The target is a fatty acid-binding protein (FABP) domain-containing protein from Cyclophyllidea, an order of tapeworms. The sequence here may cover just one domain.

Target sequence: MEKFLGIWKVESNEDFHKFLNHFGVPSPLARLVASFGSTTEFSRIDENTYEIAISSVKGKTQAAFKLGEEFNEKCSGDTLLKSKITIDNGVMKHFQYGGNDDITTTRTINGELMTVIYNVGDLTCSRIYKRCTK

The starting design is a 65-residue minibinder: NDFTIEELERMIRRLRRMLRNLYARLRYAERTGSADEARVRRSIRFIEMALSVLIYALKEKRKRQ

Backbone model:
Amino acid sequence: MEKFLGIWKVESNEDFHKFLNHFGVPSPLARLVASFGSTTEFSRIDENTYEIAISSVKGKTQAAFKLGEEFNEKCSGDTLLKSKITIDNGVMKHFQYGGNDDITTTRTINGELMTVIYNVGDLTCSRIYKRCTK
Amino acid sequence: NDFTIEELERMIRRLRRMLRNLYARLRYAERTGSADEARVRRSIRFIEMALSVLIYALKEKRKRQ
């Protein structure tokens, strides 16, 4: 977990518009939305508890979690869906459960870059984040 | 972005109509305990995010006129 702590800002993406299309965002709007920035922060709350905070043009969301344990993560409005985050051999997996449409996000770090791979159904896409010094 | 004010306004109206339909589907899924509830909620999330982007883009475009 230690390597993931800090603030990460999206720098580029590969096919992220296809992820947006999957959830109903029409083209060419999906490409415009994919071009907007996003910030992910991982912080430590206590010895075994962490926080994921995500900021975008829509606003900020945050959730506390323990590795390997299910937690509630905000979806649309005030609704919470079940999630789980694990780290195995330096690879973070973030599971977001959704009945027929589970999302798995894989995060890996190489230096100051974090590669984020999104999987839903047969779709795969990615974003690259860069560590932010603030 | 390359969109005109009129294009942004049309897209906003389209997304608002899609959201009305999605919220109706959500109410049905909640009443029936449908397995689709989570998928509908995620579609609402991403359409709302897209709407926020359009509103921001429209405001920025209007400032430059």

The site on the target has a greasy, mostly helical patch (F19, L20, F23, V25, P26, P28, L29, L32, V33) beside a more polar region of strands and loops around C75, L81, Q96 and D101. The binder lays helix 2 across both, while helix 1 and its N-terminal loop meet the greasy patch. All structures and binding outcomes here are computed rather than measured. Each candidate is made from, and compared with, the best design so far, called the parent.

## Candidate 1: F3→K and R14→H

This pair is predicted to weaken affinity for the target. In the binder's N-terminal loop, F3 rests against target P28 and L32, whereas lysine only grazes P28. On helix 1, histidine keeps little of R14's contact with target P26. Binder M11 picks up target L29, but that apparently doesn't compensate. Lost aromatic packing is a plausible cause, though the mutations aren't separated.

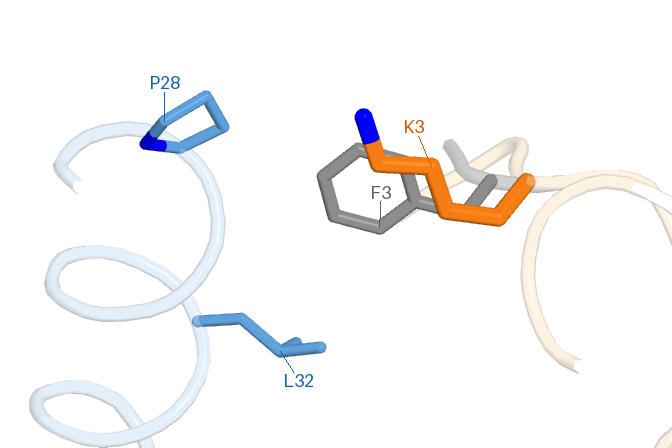
F3→K beside target P28 and L32, with the old side chain gray, the new one orange and target residues blue. Dashes in these pictures mark polar contacts in a single prediction; the text follows the consensus of the predictions, so the two can differ.

## Candidate 2: R39→E and F46→Y

Here, modelled binding is far weaker than the parent's. On helix 2, R39 forms a salt bridge with target D101, and F46 sits against target F19, L20 and F23. The variant can't be placed reliably, so its contacts are unknown. Glutamate could repel D101, but this pair alone can't tell us which mutation does the damage.

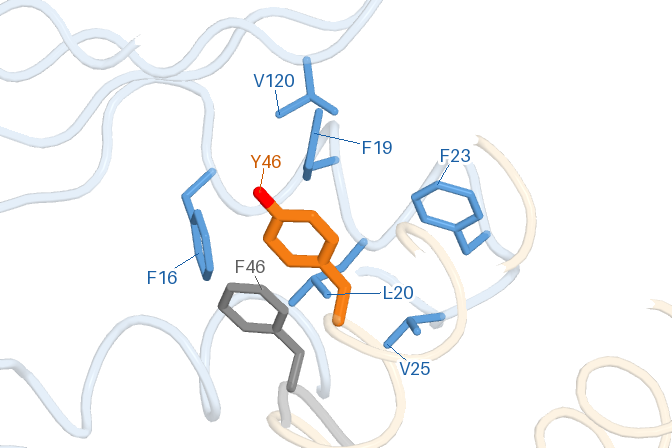
F46→Y among target F16, F19, L20, F23, V25 and V120.

## Candidate 3: S43→V and I47→Y

Versus the parent, this variant is expected to be a much weaker binder. On helix 2, S43 hydrogen-bonds to the backbone of target F23, and I47 lies against target G24 and V25. No dependable binding geometry emerges. Valine lacks serine's hydroxyl and tyrosine may crowd the target loop, so either could be responsible.

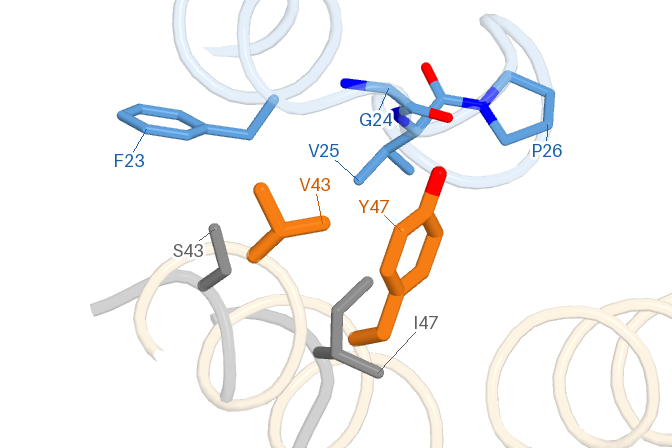
I47→Y and S43→V beside target F23, G24, V25 and P26.

## Candidate 4: R41→K and R42→E

These helix 2 mutations sharply lower predicted affinity. Binder R42 reaches among target F23, C75, L81, Q96 and I103, hydrogen-bonding to the backbone of Q96, Y97 and D101. Glutamate keeps some packing but none of those bonds, and binder A38 and R39 lose contacts too.

K41 stays against target T79 but trades R41's hydrogen bonds with target S76 and T79 for one to the backbone of L80. Losing the R42 network looks like the larger problem, though that is an inference.

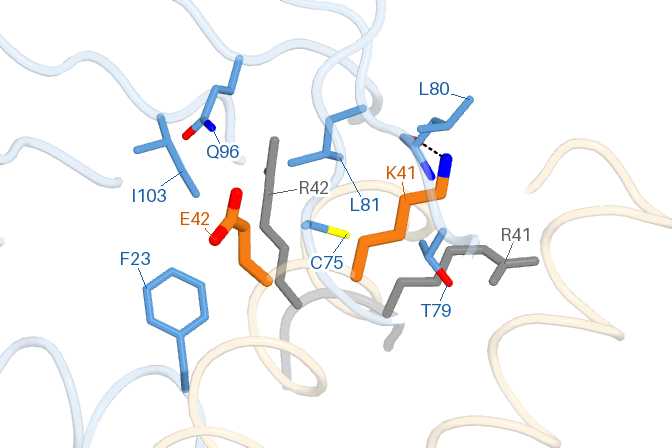
R42→E and R41→K with target F23, C75, T79, L80, L81, Q96 and I103.

## Candidate 5: E30→K

Computed binding for E30→K is on par with the parent's. Neither side chain makes a lasting target contact from this helix 1 position, which probably explains why charge reversal is tolerated. Binder R39 gains contact with target H22 and F23 without evident benefit, and the mutation isn't kept.

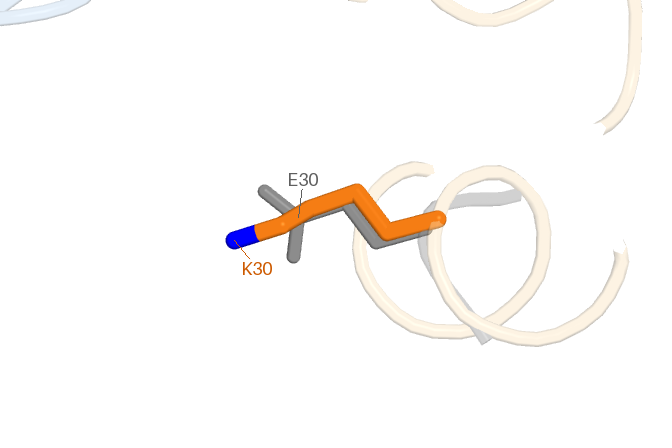
E30→K, with no target residue close enough to draw.

## Candidate 6: R14→Y and M18→L

Against the parent, this variant is predicted to be the weaker binder. On helix 1, tyrosine only brushes target P26, where R14 packs. M18 lightly touches target G24 and P26, and leucine retains just the touch on G24. Thinner coverage of this loop may contribute, but neither mutation can be singled out.

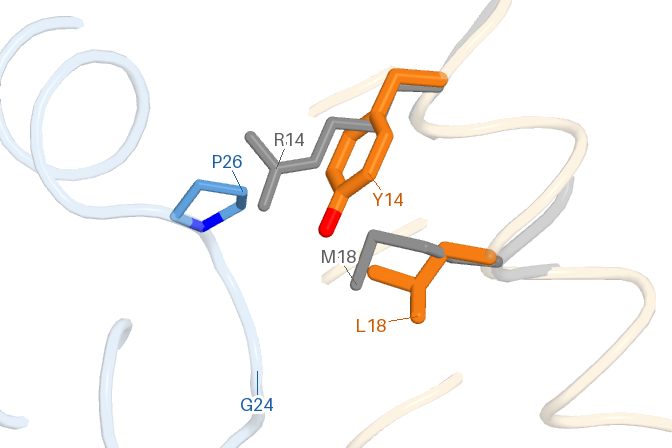
R14→Y and M18→L near target G24 and P26.

## Candidate 7: I47→M and E48→Y

This helix 2 pair leaves predicted affinity about as it is. Methionine takes over I47's packing against target G24 and V25, while tyrosine keeps little of E48's contact with target K58. Binder R39 and S43 gain packing against target F23, but binder L15 loses target P26, and R39's salt bridge to target D101 disappears. The gains and losses may cancel, and the parent stays.

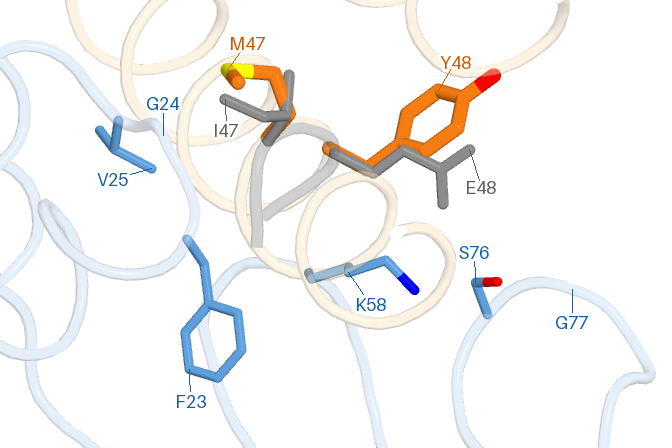
I47→M and E48→Y with target F23, G24, V25, K58, S76 and G77.

## Candidate 8: R14→I and R42→F

With these mutations, modelled binding is weaker than the parent's. Isoleucine gives up R14's contact with target P26. Phenylalanine meets the same packing partners as R42 (target F23, C75, L81, Q96 and I103), but its ring can't make the hydrogen bonds to the backbone. That suggests filling the space is only part of arginine's job, although I14 may share the blame.

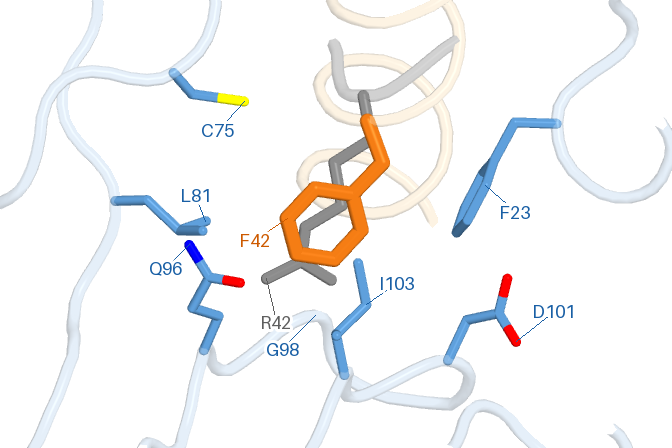
R42→F among target F23, C75, L81, Q96, G98, D101 and I103.

## Candidate 9: R42→L

Versus the parent, R42→L is expected to bind far more weakly. Leucine lies against target F23, L81, G98 and D101, but loses arginine's hydrogen bonds and its packing with target C75, Q96 and I103. Binder R41 and S43 also lose their hydrogen bonds to target T79 and F23, respectively. This single mutation isolates R42's importance and suggests it helps seat the neighbouring stretch of helix.

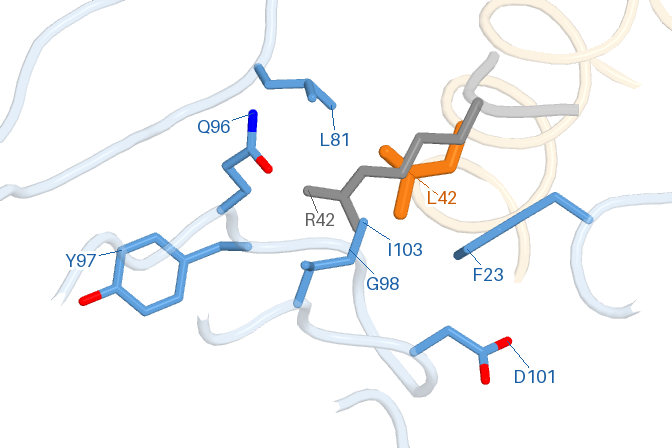
R42→L among target F23, L81, Q96, Y97, G98, D101 and I103.

## Candidate 10: R14→K

R14→K leaves computed affinity essentially unchanged. Lysine keeps the positive charge but only skims target P26, while binder R39 gains target H22 and F23. Close packing at position 14 therefore seems dispensable, so its loss alone is a poor explanation for candidates 1, 6 and 8. The mutation isn't carried forward.

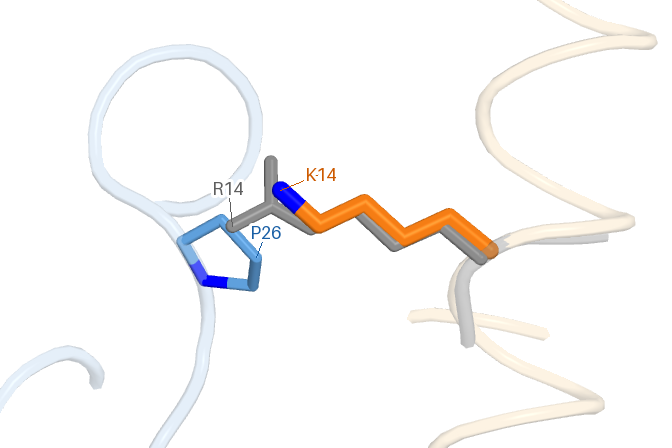
R14→K next to target P26.

## Candidate 11: N1→Y and R42→Y

For this pair, predicted binding falls far below the parent's. At the binder's N terminus, tyrosine keeps target L32 and adds target R31. Y42 preserves much of arginine's packing and hydrogen-bonds to target Q96, but doesn't reproduce the backbone network. Binder R41 also loses its hold on target T79. As in candidate 9, the missing arginine is the likely cause.

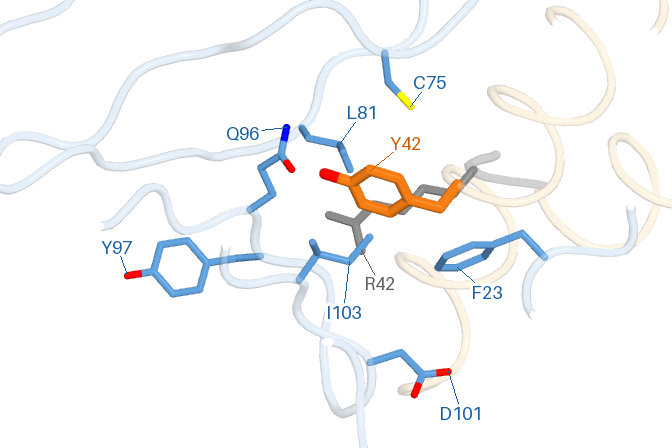
R42→Y among target F23, C75, L81, Q96, Y97, D101 and I103.

## Candidate 12: F3→Q and L54→F

Compared with the parent, this variant is modelled as a much weaker binder. Binder F3 covers target P28 and L32, and L54, on helix 2, meets target L29. The variant has no trustworthy placement. Glutamine may be too polar for this patch, or phenylalanine too bulky at position 54, or both.

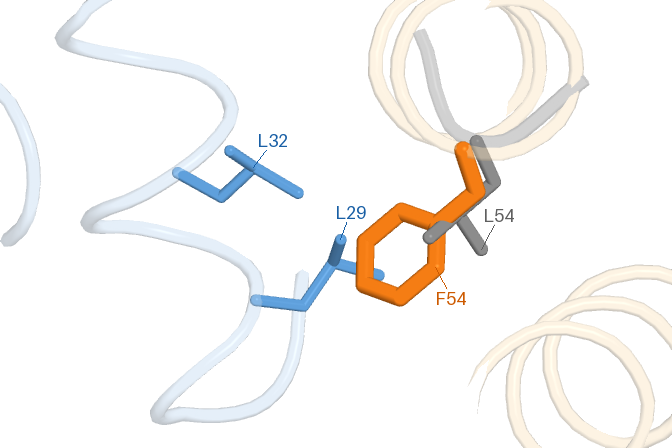
L54→F laid onto the parent's pose, with target L29 and L32.

## Candidate 13: D36→T

D36→T makes no appreciable difference to predicted affinity. Neither aspartate nor threonine consistently touches the target from this helix 2 position, so the negative charge appears unimportant. The parent is retained.

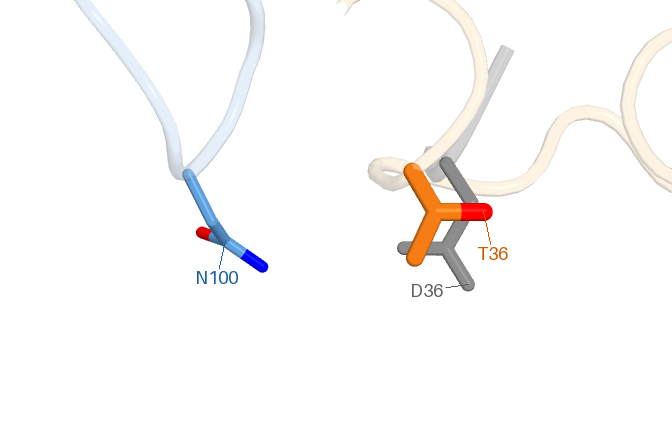
D36→T near target N100.

## Candidate 14: A50→M

Computed binding for A50→M is far weaker than the parent's. The alanine's methyl group, on helix 2, fits against target V25 and L29, and with methionine there is no reliable bound arrangement. The likely reason is size: a long side chain, however greasy, could stop the helix from approaching closely.

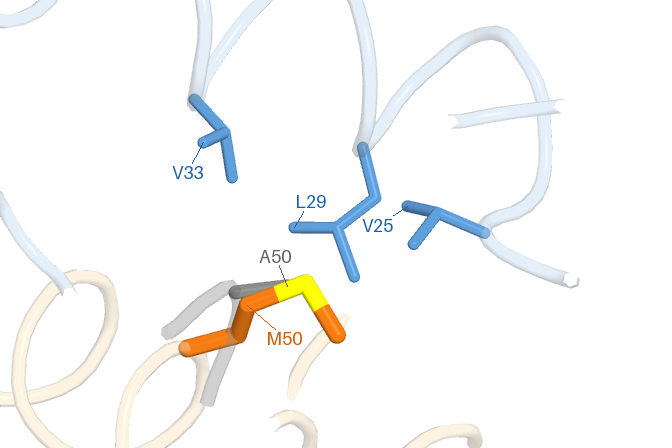
A50→M with target V25, L29 and V33.

## Candidate 15: F46→Y and L54→V

This pair improves predicted affinity for the target. Y46 keeps the aromatic packing against target F19, L20 and F23, and the smaller V54 still reaches target L29. Binder L15 loses target P26 and binder A50 loses target L29, so the contacts don't explain the gain, and neither mutation earns sole credit.

Both are carried into the new parent. Since tyrosine is acceptable here, R39→E becomes the likelier culprit in candidate 2.

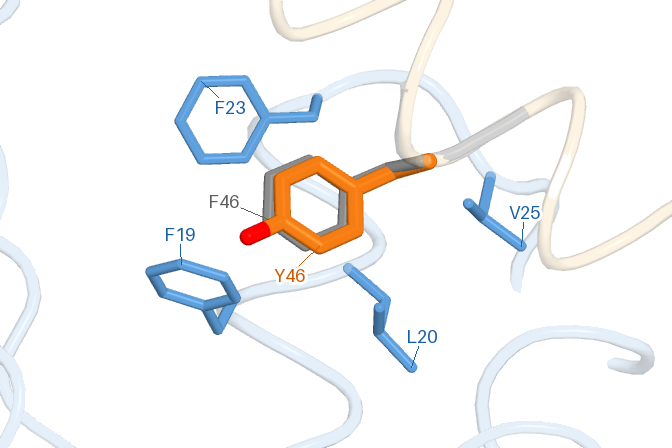
F46→Y against target F19, L20, F23 and V25.

## Candidate 16: S52→V and Y56→M

Versus the new parent, this variant is expected to bind about equally well. On helix 2, valine turns S52's light touch on target V57 into proper packing, and methionine replaces tyrosine against target F36. Binder L15 regains target P26, while binder R45 loses target C75. This end of the helix seems tolerant, but neither mutation is kept.

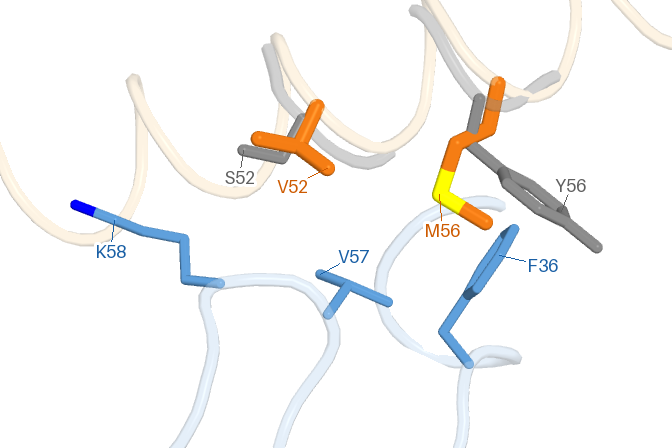
S52→V and Y56→M with target F36, V57 and K58.

## Candidate 17: R39→P and R42→E

These mutations greatly weaken modelled affinity. Proline loses R39's contact with target D101 and may distort helix 2. Of R42's whole network, glutamate retains only packing against target F23. It can't donate arginine's hydrogen bonds and brings negative charge near D101, so both mutations plausibly hurt.

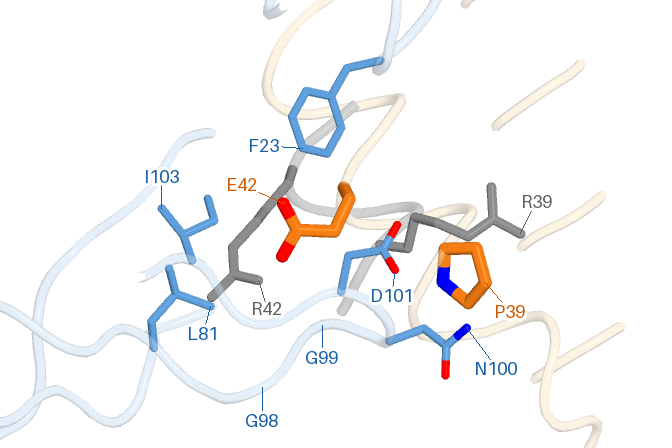
R42→E and R39→P with target F23, L81, G98, G99, N100, D101 and I103.

## Candidate 18: M11→W

With M11→W, predicted binding is stronger than the parent's. From helix 1, methionine packs only against target L29, whereas tryptophan spans target P26, P28 and L29. Proline rings pack well against aromatic faces, which likely explains the gain. Binder L15 regains target P26 as R14 loses it, and binder V53 loses target V57. The mutation is kept.

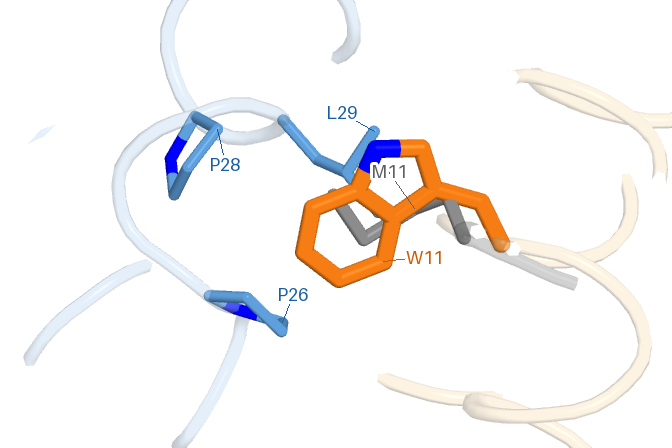
M11→W against target P26, P28 and L29.

## What the target wants

The best design is candidate 18, carrying M11→W, F46→Y and L54→V. It is predicted to bind far better than the starting design, with a confidently modelled interface.

Final sequence: NDFTIEELERWIRRLRRMLRNLYARLRYAERTGSADEARVRRSIRYIEMALSVVIYALKEKRKRQ

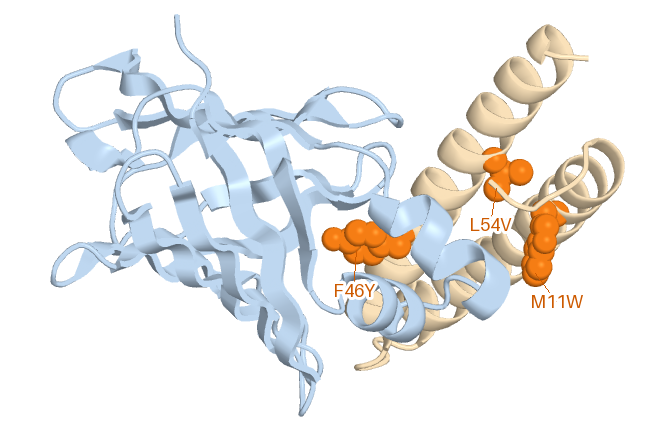
The final complex, with the target pale blue, the binder pale orange and the side chains changed by M11→W, F46→Y and L54→V as orange spheres.

On the polar side of the site, the predictions most clearly favor arginine at binder position 42, where it combines packing with hydrogen bonds to the backbone of target Q96, Y97 and D101. Every candidate that replaces it fares worse, whether with an acidic, aliphatic or aromatic residue. Binder R39, R41 and S43 add polar contacts around it, though none is tested alone.

On the greasy side, the predictions favor hydrophobic side chains sized to the space. For the binder, that means a broad tryptophan at 11 over the target's prolines, an aromatic ring at 46, a small alanine at 50 and a modest aliphatic residue at 54, probably with F3 retained. Binder positions 30 and 36 tolerate the changes tried, as do the pairs 47/48 and 52/56, and position 14 accepts lysine.

The predictions argue against replacing R42 or adding bulk at 50. Less certainly, because the evidence comes from paired mutations, they also disfavor polar residues at 3, glutamate or proline at 39, losing the hydroxyl at 43, and large rings at 47 or 54.